Scientist: The target is a tail assembly chaperone from Actinomycetes: MSDNRFRVHVGGDLSGNVVVGANNTVTNAPVRLTAGEADDLAALFARLRAQLGAEDDAARAKVDDLEEAITDGEPDLATMESVRNWFGRRMPRLAASVSELILNPVVTKLVGAAGAGLAAEFTRRFGG

The starting antibody Fv is: VH: QVQLQQPGAELVKPGASVKLSCKASGYTFTDAYMHWVKQRPGRGLEWIGRIDPEDGITKYNEKFKSKATLTVDKPSSTAYMQLSSLTSEDSAVYYCARADGDRYNAFDYWGQGTTVTVSS VL: QAVVTQESALTTSPGETVTLTCRSSTGAVADGYYVNWVQEKPDHLFTGLIGGTSNRIPGVPARFSGSLIGNKAALTITGAQTEDEAIYFCALDYRSRNVFGGGTKLTVL

Computed backbone of the complex, before any changes:
Amino acid sequence: MSDNRFRVHVGGDLSGNVVVGANNTVTNAPVRLTAGEADDLAALFARLRAQLGAEDDAARAKVDDLEEAITDGEPDLATMESVRNWFGRRMPRLAASVSELILNPVVTKLVGAAGAGLAAEFTRRFGG
Amino acid sequence: QVQLQQPGAELVKPGASVKLSCKASGYTFTDAYMHWVKQRPGRGLEWIGRIDPEDGITKYNEKFKSKATLTVDKPSSTAYMQLSSLTSEDSAVYYCARADGDRYNAFDYWGQGTTVTVSS
Amino acid sequence: QAVVTQESALTTSPGETVTLTCRSSTGAVADGYYVNWVQEKPDHLFTGLIGGTSNRIPGVPARFSGSLIGNKAALTITGAQTEDEAIYFCALDYRSRNVFGGGTKLTVL
Repeated sequence: MSDNRFRVHVGGDLSGNVVVGANNTVTNAPVRLTAGEADDLAALFARLRAQLGAEDDAARAKVDDLEEAITDGEPDLATMESVRNWFGRRMPRLAASVSELILNPVVTKLVGAAGAGLAAEFTRRFGG
Repeated sequence: QVQLQQPGAELVKPGASVKLSCKASGYTFTDAYMHWVKQRPGRGLEWIGRIDPEDGITKYNEKFKSKATLTVDKPSSTAYMQLSSLTSEDSAVYYCARADGDRYNAFDYWGQGTTVTVSS
Repeated sequence: QAVVTQESALTTSPGETVTLTCRSSTGAVADGYYVNWVQEKPDHLFTGLIGGTSNRIPGVPARFSGSLIGNKAALTITGAQTEDEAIYFCALDYRSRNVFGGGTKLTVL
């Protein structure tokens, strides 16, 4: 599980959650999820993926895009909105599930910690 | 009769940028991903990245994140890859390849490739 | 970064069954990968054969099949023909990112 930085660890003396870059590089206020919050977020994505069948490769790719947009670095709101809109057009039966995932408290915590400007934009894009 | 049309060659100077095109026909442009692949002699194939023409979402091989920028122009059904800060290591054949994102992530149709030569 | 390994070359004869393999340095191919197979013929003529590990692309001859065998992906050509002489690449797709293997040159004598 090398790309899940909330649970990714570099071998040897580092274990548990690894925060890459944010505490040691370029951001002033990196967000760290607790192990429980990281597990909760992973479970949301697992539940969403469980609703996809063998022929839903396009939707699976969009879920991967959404997970990366939320968890890899600063939240990418444009990508998150694009994925929500894609499900609204192409797979409406999951549109509510995707919207509920985006509005989950763990996601809003990540957005809020990235800054007030991003939080305001998040509310504008998703806060309806 | 899916076709991906690429120019045959580009000759460019080190340090410059180049924008490669891939014009798609014979299908609905927004229904499939467009991938870009690099081939150097003796080095096999390297996946550069892909773009979903419907919404512009991209994915990149980490090696190419600072080198390549993928875009599309929906009205002309054309995908583009811009390569920046060219060096001799960028001399290669570059392919666009389609993948049907709704059914398979296959590279089912390929362009003929554009040969990029970076020389002083 | 994953390294994807294929046989560098294989030789077969018309009518024989040949299996090409594709494996990853980072684990078993079954762990969340999708496998694509591509054929390269002379003059850089690339054609897709298999997507999604086992799904034959429309128009591809039925003698081509994709599967998983143990921890590797496999392309099987059942009843090889002389026009099957080509270079075959696998690409391992993990979460929308692809890594190509080095390619297998198949000779059909």

Colleague: However plausible they seem, the structures and binding effects here are predictions, not measurements.

Scientist: Numbering each chain sequentially, what do heavy D31N and K59D do? Heavy Asp31 forms a salt bridge with target Arg90, and heavy Lys59 with target Asp65 and Glu68.

Colleague: The pair is predicted to be deleterious, so the starting design remains the current lead. No reliable pose emerges, but removing one complementary charge and reversing another probably spoils the electrostatic match.

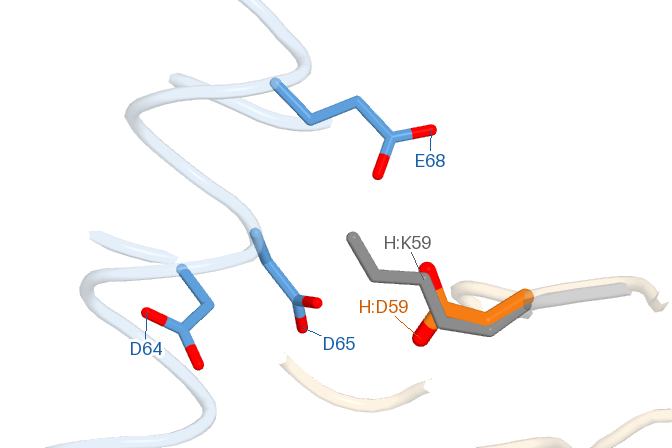
Heavy K59D is overlaid on the earlier pose near target Asp64, Asp65 and Glu68, with the old side chain gray, the new orange and target residues blue. Throughout, dashed lines are the polar contacts of just the one model drawn; the discussion ignores those that don't recur across predictions.

Scientist: What about heavy R50S, where the arginine pairs with target Asp65?

Colleague: It is predicted to be neutral and is not kept. The pose shifts and serine makes no lasting contact. Heavy Lys59, which also pairs with that aspartate, may make the arginine dispensable.

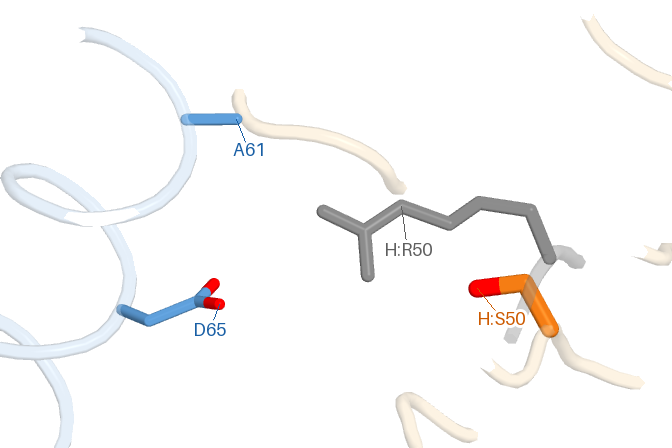
Heavy R50S is shown with target Ala61 and Asp65.

Scientist: Heavy Tyr33 rests against target Ala61. How does Y33R fare?

Colleague: Computed binding goes up sharply, making this the current lead. Arginine lies against target Ala58 and hydrogen-bonds to its backbone. In the adjusted pose, heavy Asn105, light Arg95 and light Ser96 gain contacts with target Asp57, Arg49 and Asp64, respectively. These gains apparently outweigh repulsion from nearby target Lys62.

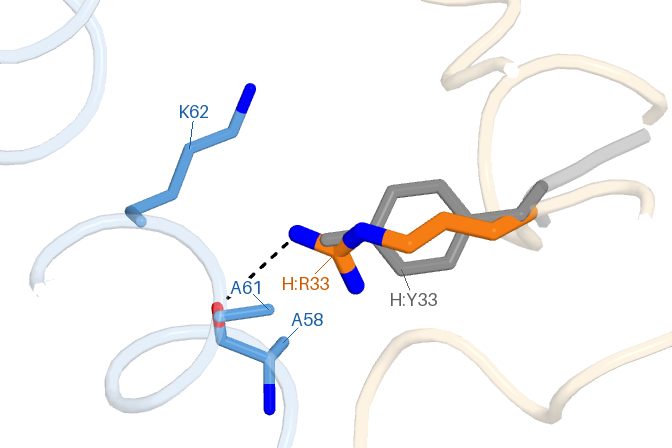
Heavy Y33R is shown with target Ala58, Ala61 and Lys62.

Scientist: And heavy Y104G, in CDR-H3? The tyrosine only grazes target Asp57.

Colleague: The modelled interface deteriorates severely. Glycine's backbone bonds to target Asp57, but the pose moves, costing heavy Arg33 and light Tyr34 their hydrogen bonds and heavy Asn105 its packing. Those losses likely dominate.

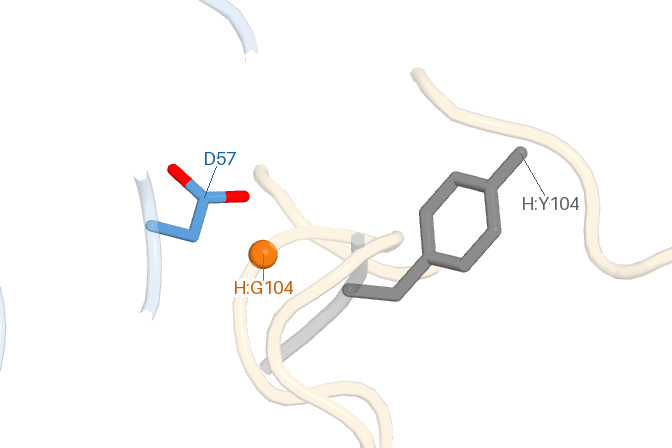
Heavy Y104G appears beside target Asp57, with the old binder overlaid on the new pose.

Scientist: Suppose heavy I57M comes with light Y34F. The isoleucine touches target Asp65 and Thr79, while the tyrosine lies against target Arg60 and hydrogen-bonds to it.

Colleague: That variant underperforms badly in silico, with no dependable pose. Losing the tyrosine hydroxyl could matter, as could methionine's flexibility, but their effects cannot be separated.

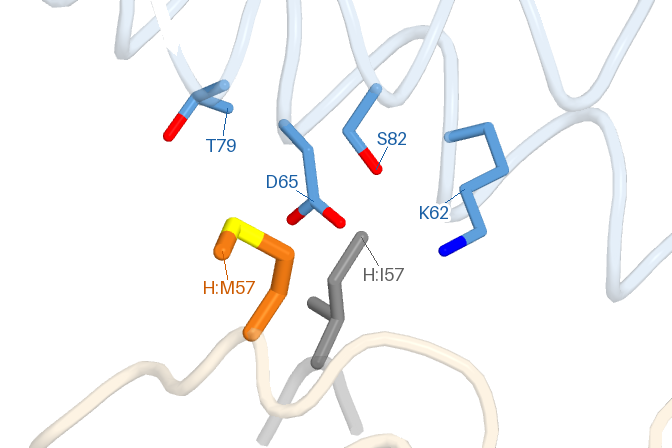
Heavy I57M is shown with target Lys62, Asp65, Thr79 and Ser82.

Scientist: Light Arg97, in CDR-L3, forms a salt bridge with target Glu68. What does R97N do?

Colleague: It is predicted to be very harmful. The antibody sits differently, and asparagine scarcely reaches the glutamate, suggesting that arginine's length and charge matter here.

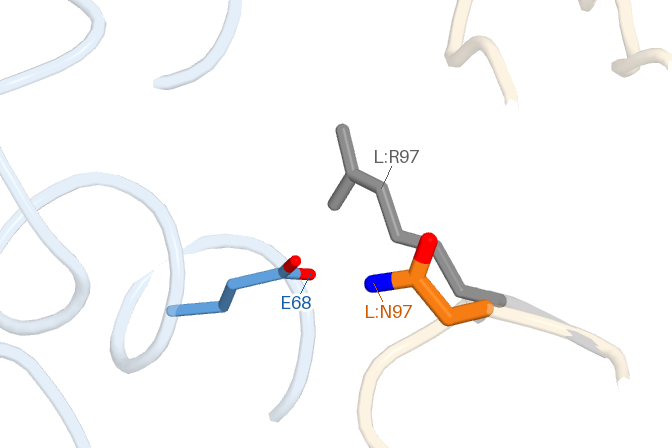
Light R97N appears beside target Glu68, with the old binder overlaid on the new pose.

Scientist: How about heavy R33F with light N55M? The arginine bonds to target Ala58 near Lys62, and the asparagine brushes target Ala54.

Colleague: Together they are predicted to be beneficial, and both enter the current lead. Phenylalanine nestles against target Ala58, Ala61 and Lys62, while methionine has no stable contact. Replacing charge repulsion with nonpolar packing is a plausible reason, though neither mutation is isolated.

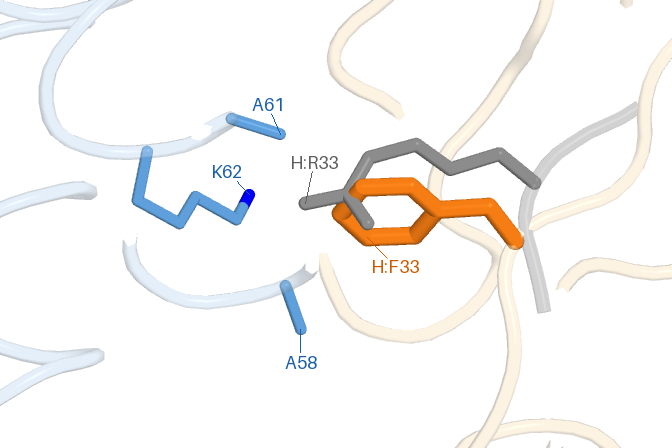
Heavy R33F is shown with target Ala58, Ala61 and Lys62.

Scientist: What if heavy F33M replaces that ring, and light Y34R replaces the tyrosine bonded to target Arg60?

Colleague: Computed binding goes down. Light Arg34 and heavy Arg103 gain salt bridges to target Asp57 and Glu55, respectively, but methionine only skims target Lys62. Lost packing and the new positive charge beside target Arg60 may both contribute.

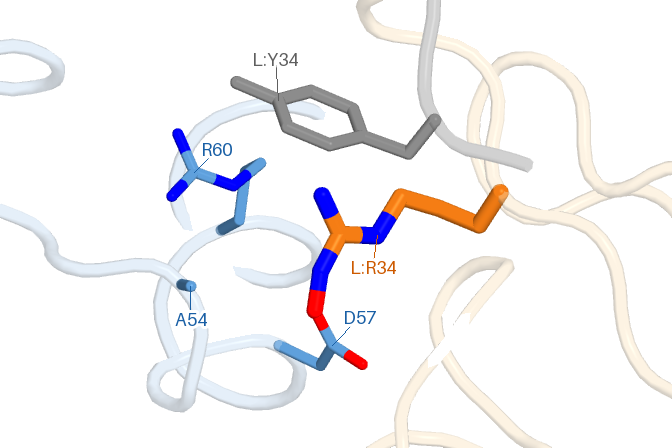
Light Y34R is shown with target Ala54, Asp57 and Arg60.

Scientist: In CDR-H2, heavy Glu54 pairs with target Arg89 and Arg90, and heavy Asp55 with target Lys62 and Ser82. What follows from E54W and D55Y?

Colleague: They are predicted to be strongly deleterious. No trustworthy pose results, but bulky neutral rings presumably suit this basic patch less well than acids do.

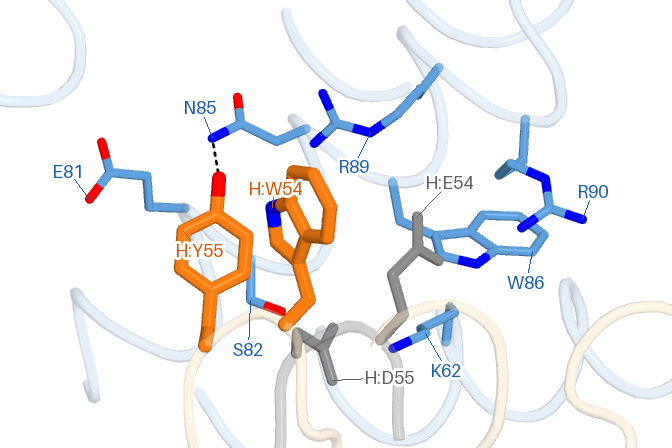
Heavy E54W and D55Y are shown with target residues including Lys62, Ser82, Trp86, Arg89 and Arg90.

Scientist: And heavy R50P with E54P? The arginine pairs with target Asp65, the glutamate with target Arg89 and Arg90.

Colleague: Computed binding goes down steeply, leaving the pose uncertain. Prolines cannot form those salt bridges and may also distort the CDR-H2 backbone.

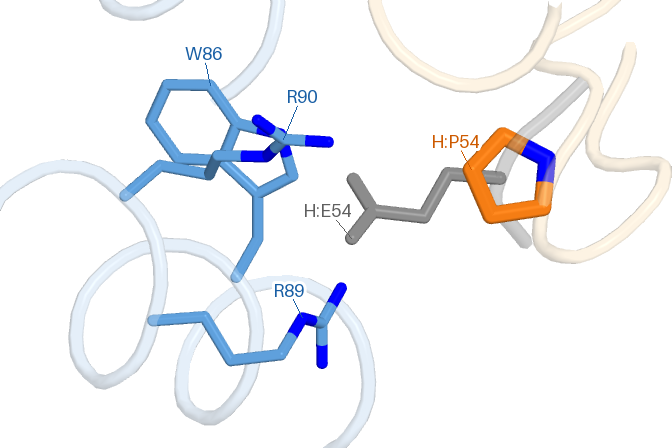
Heavy E54P is overlaid on the earlier pose near target Trp86, Arg89 and Arg90.

Scientist: Light Ser96 hydrogen-bonds to target Asp64 through both backbone and side chain. How does S96K compare?

Colleague: It underperforms in silico by a wide margin. Lysine pairs with target Asp57 instead, and the pose moves. Despite gains elsewhere, heavy Phe33 loses target Lys62 and light Arg95 loses target Arg49. Serine's close fit seems worth more than the new salt bridge.

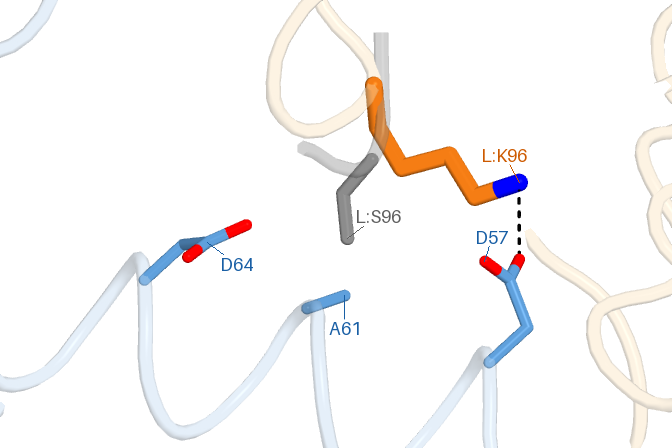
Light S96K is shown with target Asp57, Ala61 and Asp64.

Scientist: Light Gly52, in CDR-L2, has only glancing contact with target Asp57. What about G52L?

Colleague: It is predicted to be harmful. Yet leucine settles against that aspartate, heavy Ile57 reaches target Ser82, and heavy Gly101 gains backbone bonds to target Asp57 and Ala58. The contacts do not explain this result.

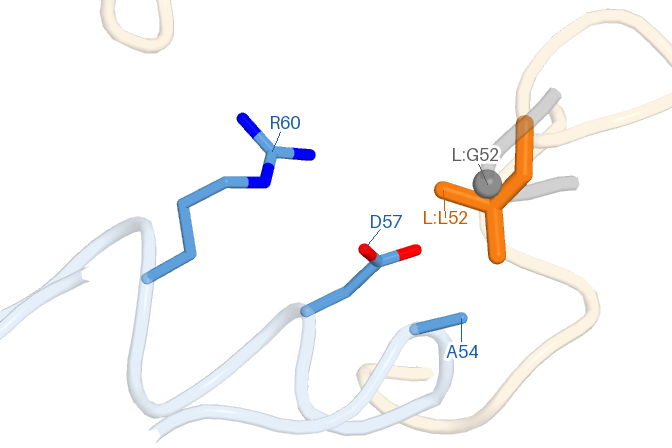
Light G52L is shown with target Ala54, Asp57 and Arg60.

Scientist: In the current lead, heavy Tyr104 lies against target Glu55 and Asp57. What does Y104G do here?

Colleague: The modelled interface improves, and this becomes the current lead. Glycine's backbone bonds to target Asp57, and heavy Ile57 and Gly101 gain the same contacts as with light G52L, so those alone cannot explain it. Removing the ring may let CDR-H3 settle closer, now with no heavy Arg33 hydrogen bond to lose.

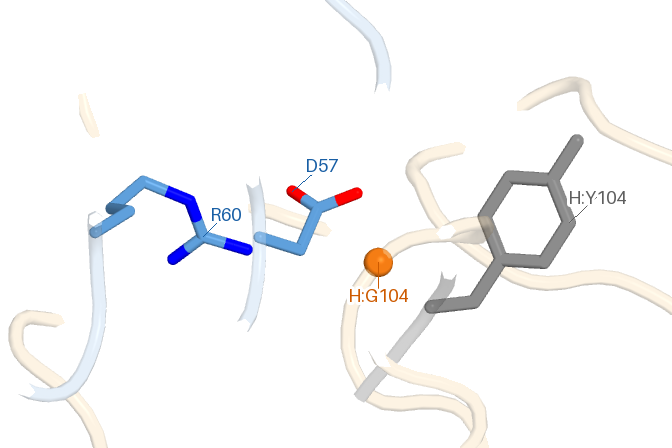
Heavy Y104G appears beside target Asp57 and Arg60, with the old binder overlaid on the new pose.

Scientist: Heavy Phe33 still covers target Ala58, Ala61 and Lys62. What happens with F33L?

Colleague: It is predicted to be highly deleterious. Leucine just grazes target Ala61, while heavy Thr30 loses its bond to target Arg90 and heavy Ile57 leaves target Ser82. Leucine is probably too small to span the patch.

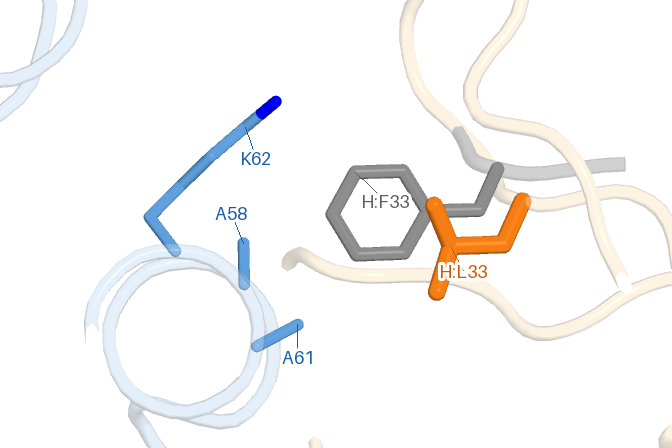
Heavy F33L is shown with target Ala58, Ala61 and Lys62.

Scientist: And heavy F33I, at the same patch?

Colleague: The modelled interface deteriorates greatly. Isoleucine makes no persistent contact, and the shifted pose loses contacts from heavy Thr30, Ile57 and Gly101. Reach seems to matter more than hydrophobicity alone: of the residues tried here, only arginine and phenylalanine engage target Ala58.

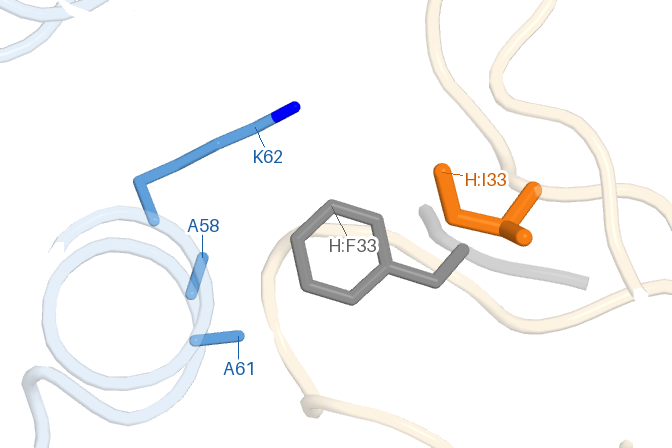
Heavy F33I is shown with target Ala58, Ala61 and Lys62.

Scientist: What about heavy D55G with light Y34T? The aspartate pairs with target Lys62, and the tyrosine leans on target Arg60.

Colleague: Computed binding goes down a long way. Glycine's backbone bonds to target Ser82, but both old contacts vanish. The shifted pose also draws heavy Phe33 off target Ala58 and puts heavy Asp52 near target Asp65. Lost contacts and repulsion probably combine, and either mutation could be responsible.

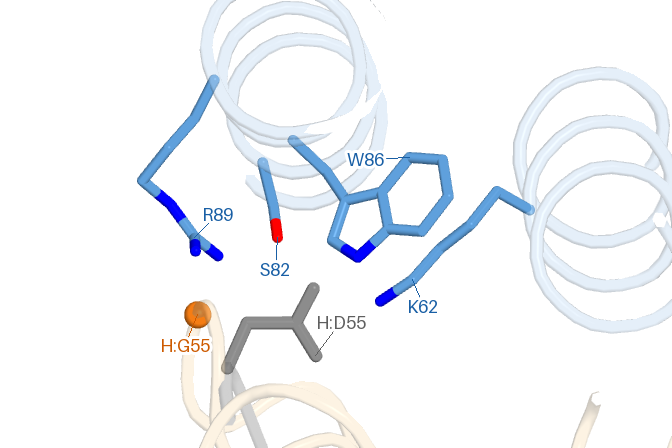
Heavy D55G is shown with target Lys62, Ser82, Trp86 and Arg89.

Scientist: Light Tyr94 has no consistent target contact, while light Ser96 holds target Asp64. How do Y94S and S96N fare?

Colleague: They underperform heavily in silico. Light Ser94 remains unengaged, asparagine bonds to target Ala61 and Asp65 instead, and light Arg95 loses its packing against target Arg49. Releasing target Asp64 may be costly, as with light S96K, though removing the tyrosine could also unsettle the loop.

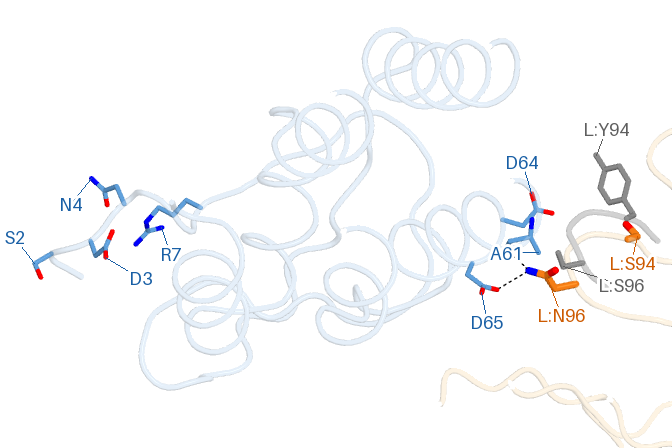
Light Y94S and S96N are shown with target residues including Ala61, Asp64 and Asp65.

Scientist: Which design comes out best?

Colleague: The one carrying heavy Y33F, heavy Y104G and light N55M. It far outperforms the start in silico and has a confidently predicted interface.

Its sequence is: VH: QVQLQQPGAELVKPGASVKLSCKASGYTFTDAFMHWVKQRPGRGLEWIGRIDPEDGITKYNEKFKSKATLTVDKPSSTAYMQLSSLTSEDSAVYYCARADGDRGNAFDYWGQGTTVTVSS VL: QAVVTQESALTTSPGETVTLTCRSSTGAVADGYYVNWVQEKPDHLFTGLIGGTSMRIPGVPARFSGSLIGNKAALTITGAQTEDEAIYFCALDYRSRNVFGGGTKLTVL

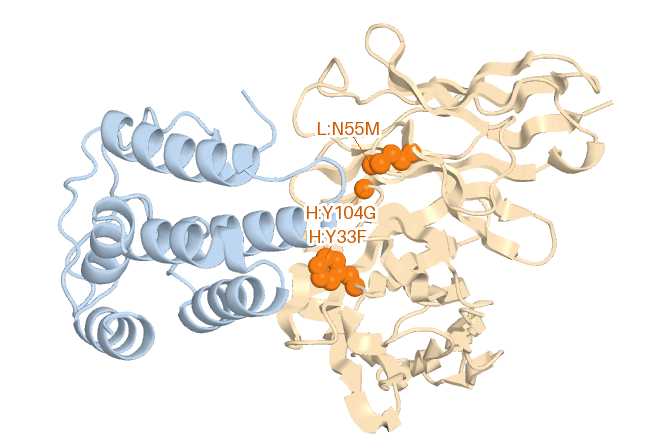
The final complex shows the target in pale blue, the binder in pale orange and side chains that differ from the start as orange spheres.

Scientist: So what does this target want from a binder?

Colleague: The predictions favor phenylalanine at heavy 33, spanning target Ala58, Ala61 and Lys62, surrounded by complementary charges. Heavy Asp31, Asp52, Glu54 and Asp55 meet the target's basic Lys62, Arg89 and Arg90. Heavy Lys59, light Arg95 and light Arg97 meet its acidic Asp65, Glu67 and Glu68, while heavy Arg50 appears replaceable in the starting design.

They also favor a small hydrogen-bonding serine at light 96 for target Asp64, and tyrosine at light 34 against target Arg60. Glycine at heavy 104 offers its backbone to target Asp57, but is predicted to be helpful only in the design with heavy Phe33 and light Met55.

They disfavor aliphatic residues at heavy 33, longer ones at light 96, leucine at light 52, and losing light Arg97 or the CDR-H2 acids, although the evidence on those acids and light Tyr34 comes only from paired mutations.